Substitutions in a minibinder against a DUF6664 domain-containing protein

This site on a DUF6664 domain-containing protein from Bacillota posed a mixed chemical problem: a largely helical surface on which hydrophobic side chains, serines and charges of both signs all had to be accommodated by one 69-residue minibinder. All structures and binding effects described here were computed, and none was tested experimentally.

Target sequence: MDDSYCLLPERISEQFSEIDSDIVMDLAAASPEYTELKAQMEELKRQNLVIGALLEGKGELSFTAEEHEALKEFIRLYMRADNMEREHIYFRGHADGFAYLKKIGAFKTE

Starting binder sequence: GMSPEELIRRMRSDYIVRKLRAYKRETGSKNEVEAYRRLREADPETAARMARAFRAYPDPYQRVVDAAQ

Backbone model:
């Protein structure tokens, strides 16, 4: 059996749900900005139950002007948090690649 | 850019994916297909909403719903 480089991407694909969960845990532990973003999003959901209903995919929903403004802010916070998660996935890929190369002895360690 | 409607569908899909992963973990299911089957038995309304959300936004988890049929 050929244990070539292409096996690593396949292994990552098979385990991505665990990697995704690791990233959220890493950010929650290490980033006050991410933690604050998530806390603000939860507060908006608590104050505006219609946002939670929207996320759950419930039927037709009506928003008051205040709820609509809250939704716009929720979306802004979501996009910032999403960007942080995507950036962390990118860096996690580099760290995993380095760890793999170190494990197989591809270079001298410090 | 993404339209507001498309962004909402993406947010809903992301929310639902993480909810299903949490359910997999809480129930000890071996994979997302088993988790979805268990959820469908326990709360068919929520499972139906998940399926609708996945169809409304292209998502790899649409195949989980299909496989659980």
């Amino acid at each position: 059996m050929d244990d070539s480089y292409c096996l690593l991407p396949e292994r990552i694909s098979e385990q991505f749900s665990e990697i995704d969960s690791d990233i959220v845990m890493d950010l929650a532990a290490a980033s006050p900005e991410y933690t604050e973003l998530k806390a603000q999003m939860e507060e908006l959901k608590r104050q505006n139950l219609v946002i939670g209903a929207l996320l759950e995919g419930k039927g037709e929903l009506s928003f008051t002007a205040e709820e609509h403004e809250a939704l716009k802010e929720f979306i802004r916070l979501y996009m910032r948090a999403d960007n942080m998660e995507r950036e962390h996935i990118y860096f996690r890929g580099h760290a995993d690649g380095f760890a793999y190369l170190k494990k197989i002895g591809a270079f001298k360690t410090e | 850019g993404m339209s507001p409607e498309e962004l909402i569908r993406r947010m809903r899909s992301d929310y639902i994916v993480r909810k299903l992963r949490a359910y997999k973990r809480e129930t000890g299911s071996k994979n997302e297909v088993e988790a979805y089957r268990r959820l469908r038995e326990a709360d068919p309304e929520t499972a139906a909403r998940m399926a609708r959300a996945f169809r409304a936004y292209p998502d790899p988890y649409q195949r989980v719903v299909d496989a659980a049929q």

Each variant was made from, and compared with, the template, meaning the best design up to that point.

The first variant changed methionine 11 to valine and tyrosine 15 to isoleucine. Met11 had nestled among target Leu55, Phe74, Ile75 and Tyr78, while Tyr15 lay against target Leu55 and hydrogen-bonded to Glu56. Our model estimated that the pair diminished binding. No reliable complex emerged, though shorter, branched side chains may have filled the site poorly.

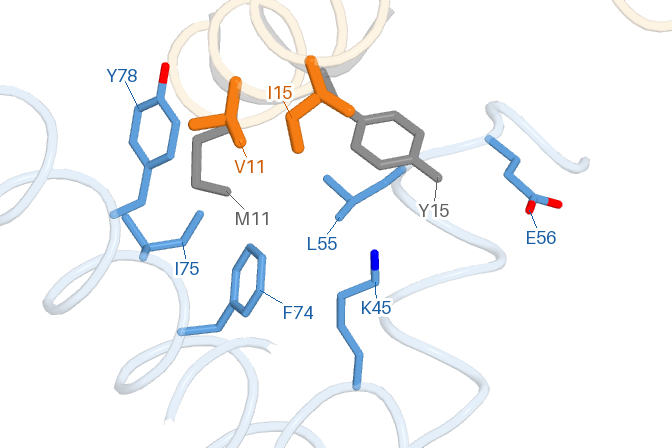
Methionine 11 to valine and tyrosine 15 to isoleucine near target Leu55, Glu56 and Tyr78, with old side chains gray, new ones orange and target residues blue. Dashes in these pictures mark polar contacts in a single prediction; some don't hold up in repeat predictions, and the text doesn't count them.

Tyrosine 15 to histidine altered the same contact with target Leu55 and Glu56. This variant was predicted to associate about as readily as the template. Histidine kept both the Leu55 packing and the hydrogen bond, suggesting that a smaller polar ring sufficed.

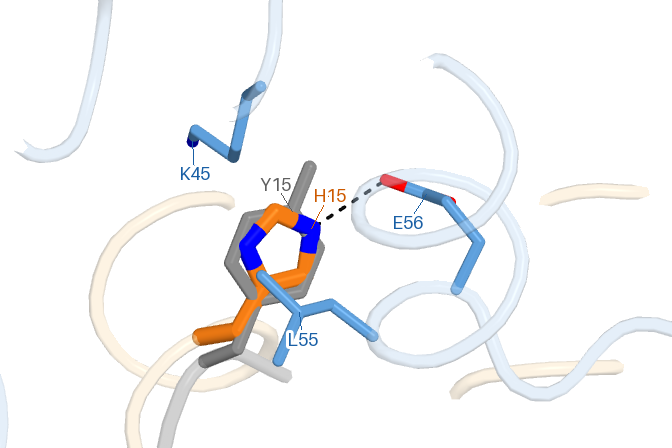
Tyrosine 15 to histidine near target Lys45, Leu55 and Glu56.

Aspartate 14 to asparagine came with lysine 24 to glutamate. Asp14 had hydrogen-bonded to target Tyr78 near Asp82, and Lys24 had bonded to target Ser17 and Glu18. Predicted affinity sank below the template's. The binder could not be placed reliably, but repulsion between the new glutamate and target Glu18 was a plausible contributor.

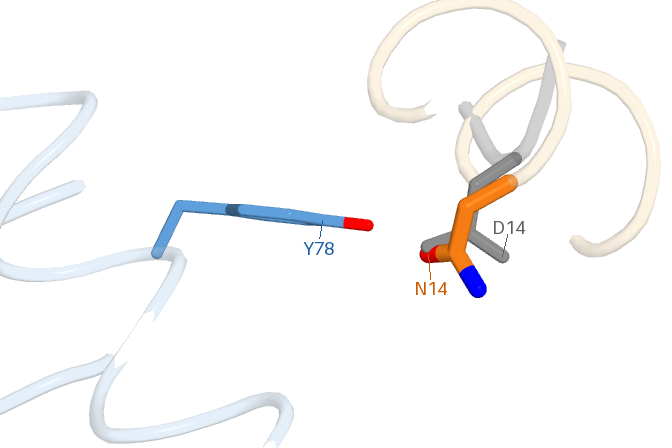
Aspartate 14 to asparagine near target Tyr78.

Lysine 24 to arginine and arginine 25 to lysine exchanged two residues that had formed salt bridges with target Glu18. The computed verdict was neutral. Arg24 only grazed target Ser17 and Glu18, and Lys25 made no lasting contact, so neither bridge seemed essential.

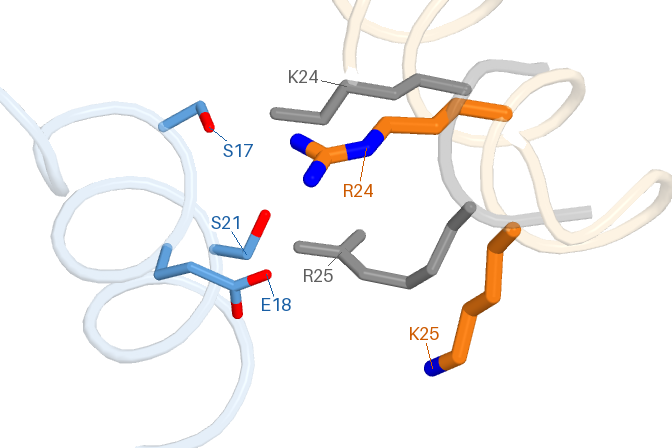
Lysine 24 to arginine and arginine 25 to lysine near target Ser17, Glu18 and Ser21.

Arginine 25 to lysine was then made alone, replacing a partner of target Glu18 and Ser21. Modeled affinity stood about level with the template's. Lysine merely brushed Ser21, again implying that the arginine's bonds added little.

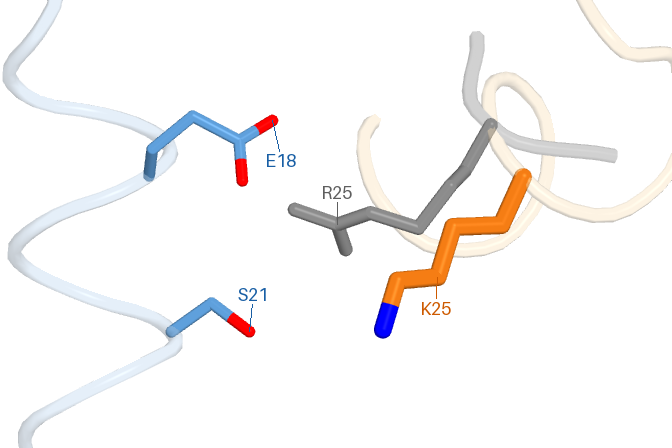
Arginine 25 to lysine near target Glu18 and Ser21.

Arginine 10 to lysine was paired with glutamate 32 to histidine. Arg10 had bridged to target Asp82 close to the like-charged Arg86, while Glu32 scarcely reached target Ser17. The pair was predicted to be affinity-enhancing and entered the template. Lys10 kept the bridge and hydrogen-bonded to target Tyr78, and His32 settled against target Ser17 and Glu18, hydrogen-bonding to the latter. Removing an acid near Glu18 may also have helped, although the two substitutions' shares were not separated.

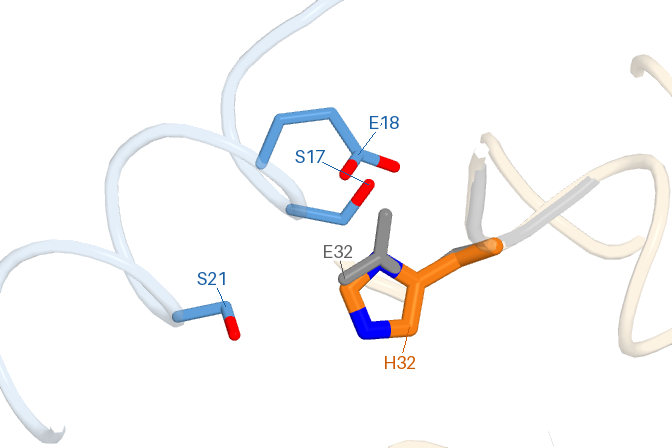
Glutamate 32 to histidine near target Ser17, Glu18 and Ser21, with the old binder laid onto the new pose.

Tyrosine 15 to isoleucine, now alone, replaced the ring beside target Leu55 and Glu56. Our model estimated weaker binding. Isoleucine still touched Leu55, but its side chain could not hydrogen-bond, and binder Lys19 also lost its salt bridge to Glu56. Losing these polar contacts probably contributed.

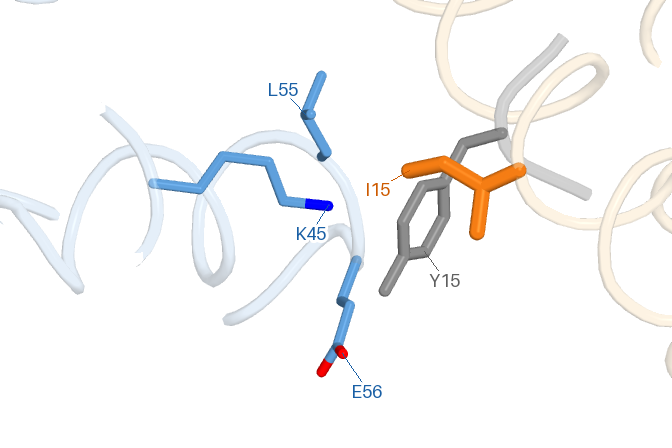
Tyrosine 15 to isoleucine near target Lys45, Leu55 and Glu56.

Leucine 7 to phenylalanine accompanied arginine 12 to glycine. Leu7 had touched target Ile75 and Tyr78, while Arg12 lay along target Leu55 and Gly57 and bonded to the Leu54 backbone. The variant was expected to associate far less readily than the template. Phe7 added contact with target Met79, but Gly12 hardly reached Leu55, and binder Tyr15 lost its hydrogen bond. Glycine, which lacks a side chain and destabilizes helices, was the likelier cause, though it was not tested alone.

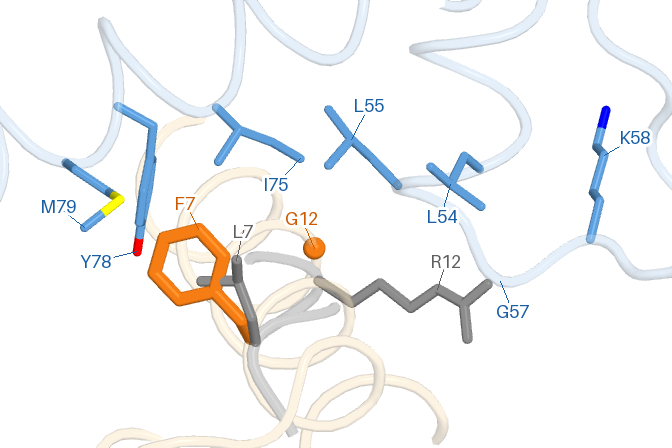
Leucine 7 to phenylalanine and arginine 12 to glycine near target Leu54, Leu55, Ile75 and Met79.

Valine 17 to asparagine was combined with tyrosine 61 to asparagine. Val17 had grazed target Asp20, whereas Tyr61 rested on target Ser17 and Asp20 and hydrogen-bonded to both. Computed affinity fell below the template's. Asn17 made only glancing contacts, Asn61 bonded only to Ser17, and binder Arg21 lost its bridge to Asp20. The missing ring may explain part of the decline.

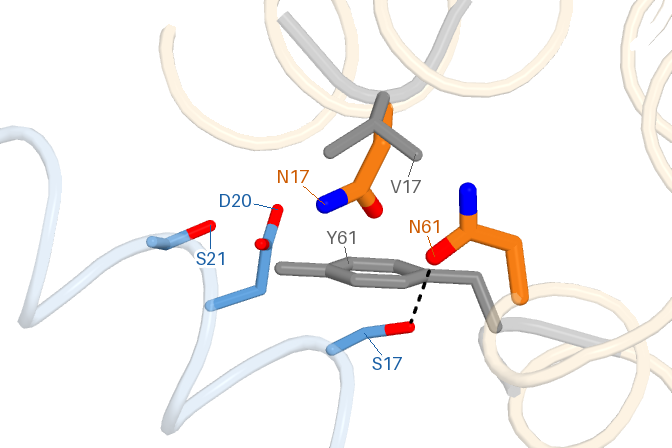
Valine 17 to asparagine and tyrosine 61 to asparagine near target Ser17, Asp20 and Ser21.

Lysine 24 to isoleucine and tyrosine 61 to leucine replaced partners of target Glu18 and of Ser17 and Asp20, respectively. The prediction was strongly unfavorable. No dependable structure was obtained, but hydrocarbon side chains presumably suited this polar patch poorly.

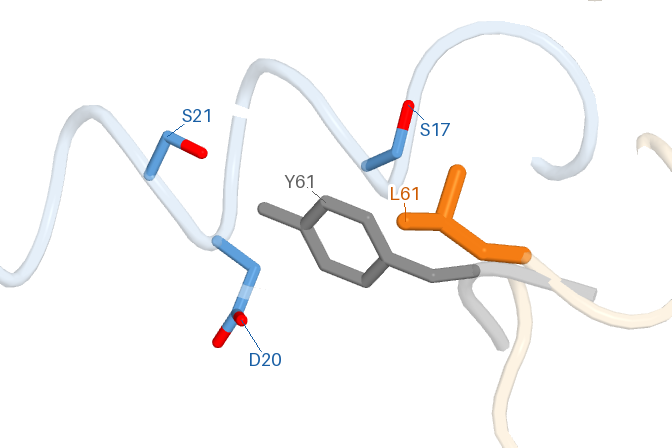
Tyrosine 61 to leucine near target Ser17, Asp20 and Ser21.

Isoleucine 16 to phenylalanine changed a residue with no persistent target contact. Modeled affinity stood above the template's, and the substitution was carried forward. Phe16 lay against target Glu56, and binder Arg12 gained a hydrogen bond to the target Leu55 backbone. The larger side chain apparently spanned a gap that isoleucine could not.

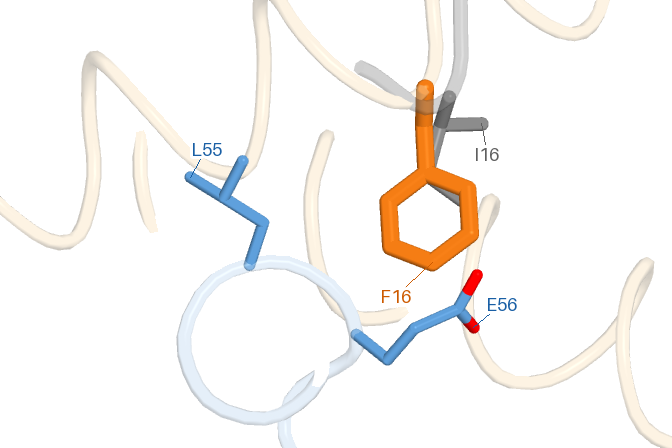
Isoleucine 16 to phenylalanine near target Leu55 and Glu56.

Tyrosine 61 to tryptophan enlarged the ring resting on target Ser17 and Asp20. It was predicted to be affinity-neutral, and tyrosine stayed. Tryptophan retained the packing and the Asp20 hydrogen bond while also reaching target Phe16, so either hydrogen-bonding aromatic seemed adequate.

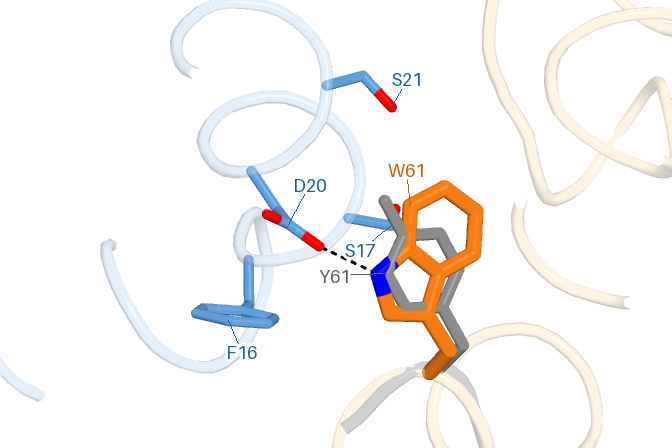
Tyrosine 61 to tryptophan near target Phe16, Ser17 and Asp20.

Lysine 24 to phenylalanine came with asparagine 31 to leucine. Lys24 had bridged to target Glu18, which Asn31, in a binder loop, only brushed. Our model estimated that binding was greatly diminished. The complex was too uncertain to interpret, although two hydrophobic groups near a carboxylate were plausibly a mismatch.

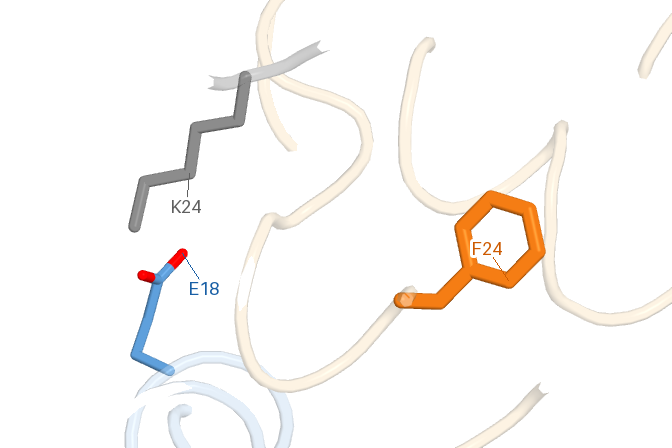
Lysine 24 to phenylalanine near target Glu18, with the variant laid onto the earlier design's pose.

Tyrosine 15 to glutamine revisited the contact with target Leu55 and Glu56. The variant was predicted to associate less readily than the template. Glutamine still touched Leu55 and hydrogen-bonded to both Glu56 and target Lys45, though binder Arg12 lost some contacts. Since histidine had been tolerated, a ring seemed to matter beyond hydrogen bonding alone.

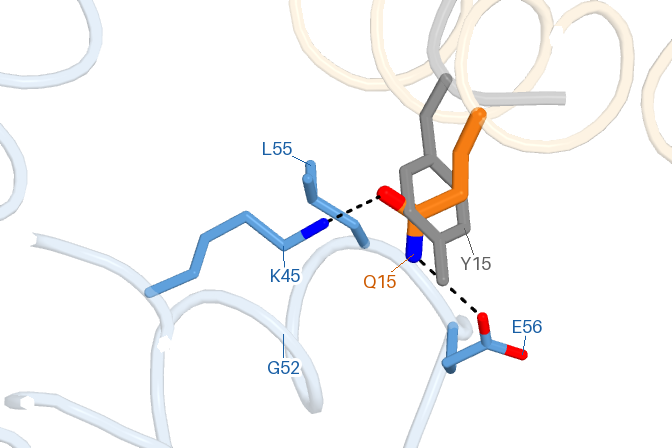
Tyrosine 15 to glutamine near target Lys45, Leu55 and Glu56.

Histidine 32 to valine replaced a residue that lay against target Ser17 and Glu18 and hydrogen-bonded to both. Expected affinity dropped below the template's. Valine kept only the Ser17 packing, which suggested that histidine's hydrogen bonds and reach toward Glu18 were useful.

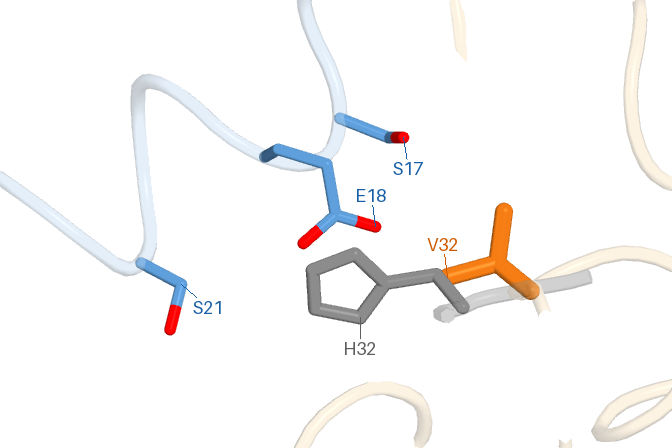
Histidine 32 to valine near target Ser17, Glu18 and Ser21.

Arginine 18 to aspartate was joined by aspartate 59 to glycine. Arg18 had bridged to target Glu42 while close to Lys38 and Lys45, and Asp59, in a binder loop, had no regular target partner. The computed verdict was favorable, and both entered the template. Asp18 formed a salt bridge with Lys38, probably turning repulsion into attraction. Gly59 stayed clear of the target, but neighboring Pro60 and Tyr61 gained contacts with target Ser17 and Ser21, so either substitution could have helped.

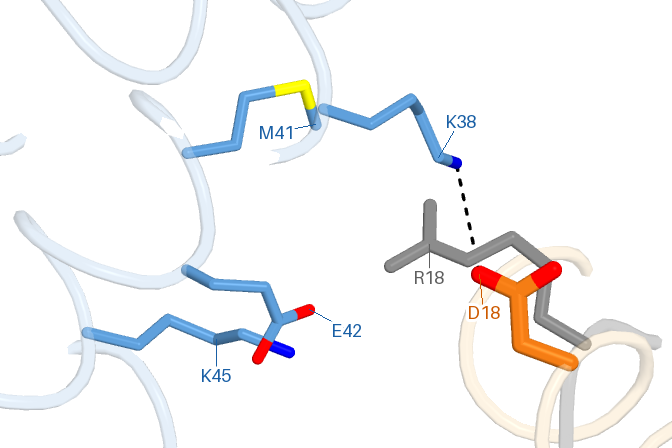
Arginine 18 to aspartate near target Lys38, Glu42 and Lys45.

Histidine 32 to isoleucine and tyrosine 61 to leucine changed residues that together hydrogen-bonded to target Ser17, Glu18, Asp20 and Ser21. Predicted affinity stood below the template's. Ile32 kept only a backbone hydrogen bond to Glu18, and Leu61 only packing against Ser17, consistent with a preference for polar rings here.

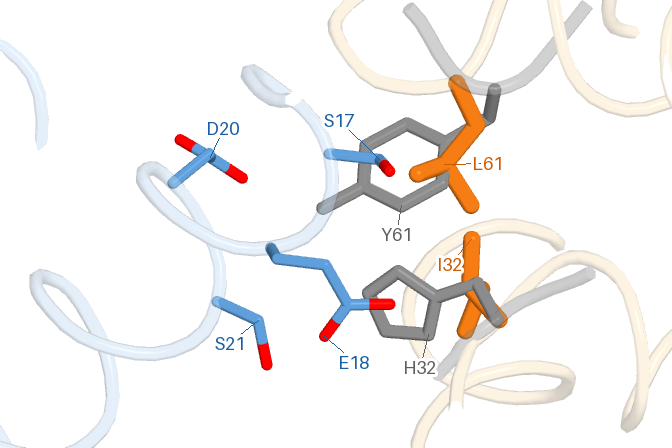
Histidine 32 to isoleucine and tyrosine 61 to leucine near target Ser17, Glu18, Asp20 and Ser21.

The best design, predicted to bind far better than the start, combined arginine 10 to lysine, isoleucine 16 to phenylalanine, arginine 18 to aspartate, glutamate 32 to histidine and aspartate 59 to glycine.

Final binder sequence: GMSPEELIRKMRSDYFVDKLRAYKRETGSKNHVEAYRRLREADPETAARMARAFRAYPGPYQRVVDAAQ

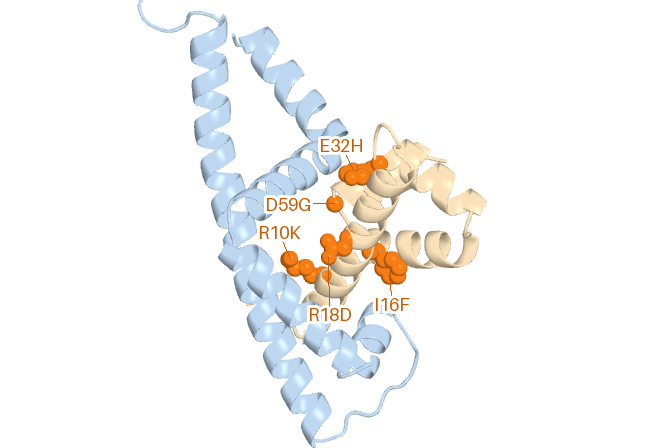
The final complex, with the target pale blue, the binder pale orange and side chains that differ from the start as orange spheres.

The predictions favored a first binder helix that set Met11 into the target's hydrophobic patch, Arg12 along the backbone around target Leu54, and both Phe16 and a hydrogen-bonding ring at position 15 beside target Glu56. Charges were matched locally, with binder Lys10, Asp18, Arg21 and Lys24 facing target Asp82, Lys38, Asp20 and Glu18, respectively. The target's polar stretch from Ser17 to Ser21 favored histidine at binder position 32 and tyrosine or tryptophan at 61.

The predictions argued against isoleucine or glutamine at binder position 15 and aliphatic side chains at 32. Less certainly, because the evidence came from paired substitutions, they also disfavored shortening Met11, placing glycine at 12, giving up the positive charge at 24 and removing the ring at 61.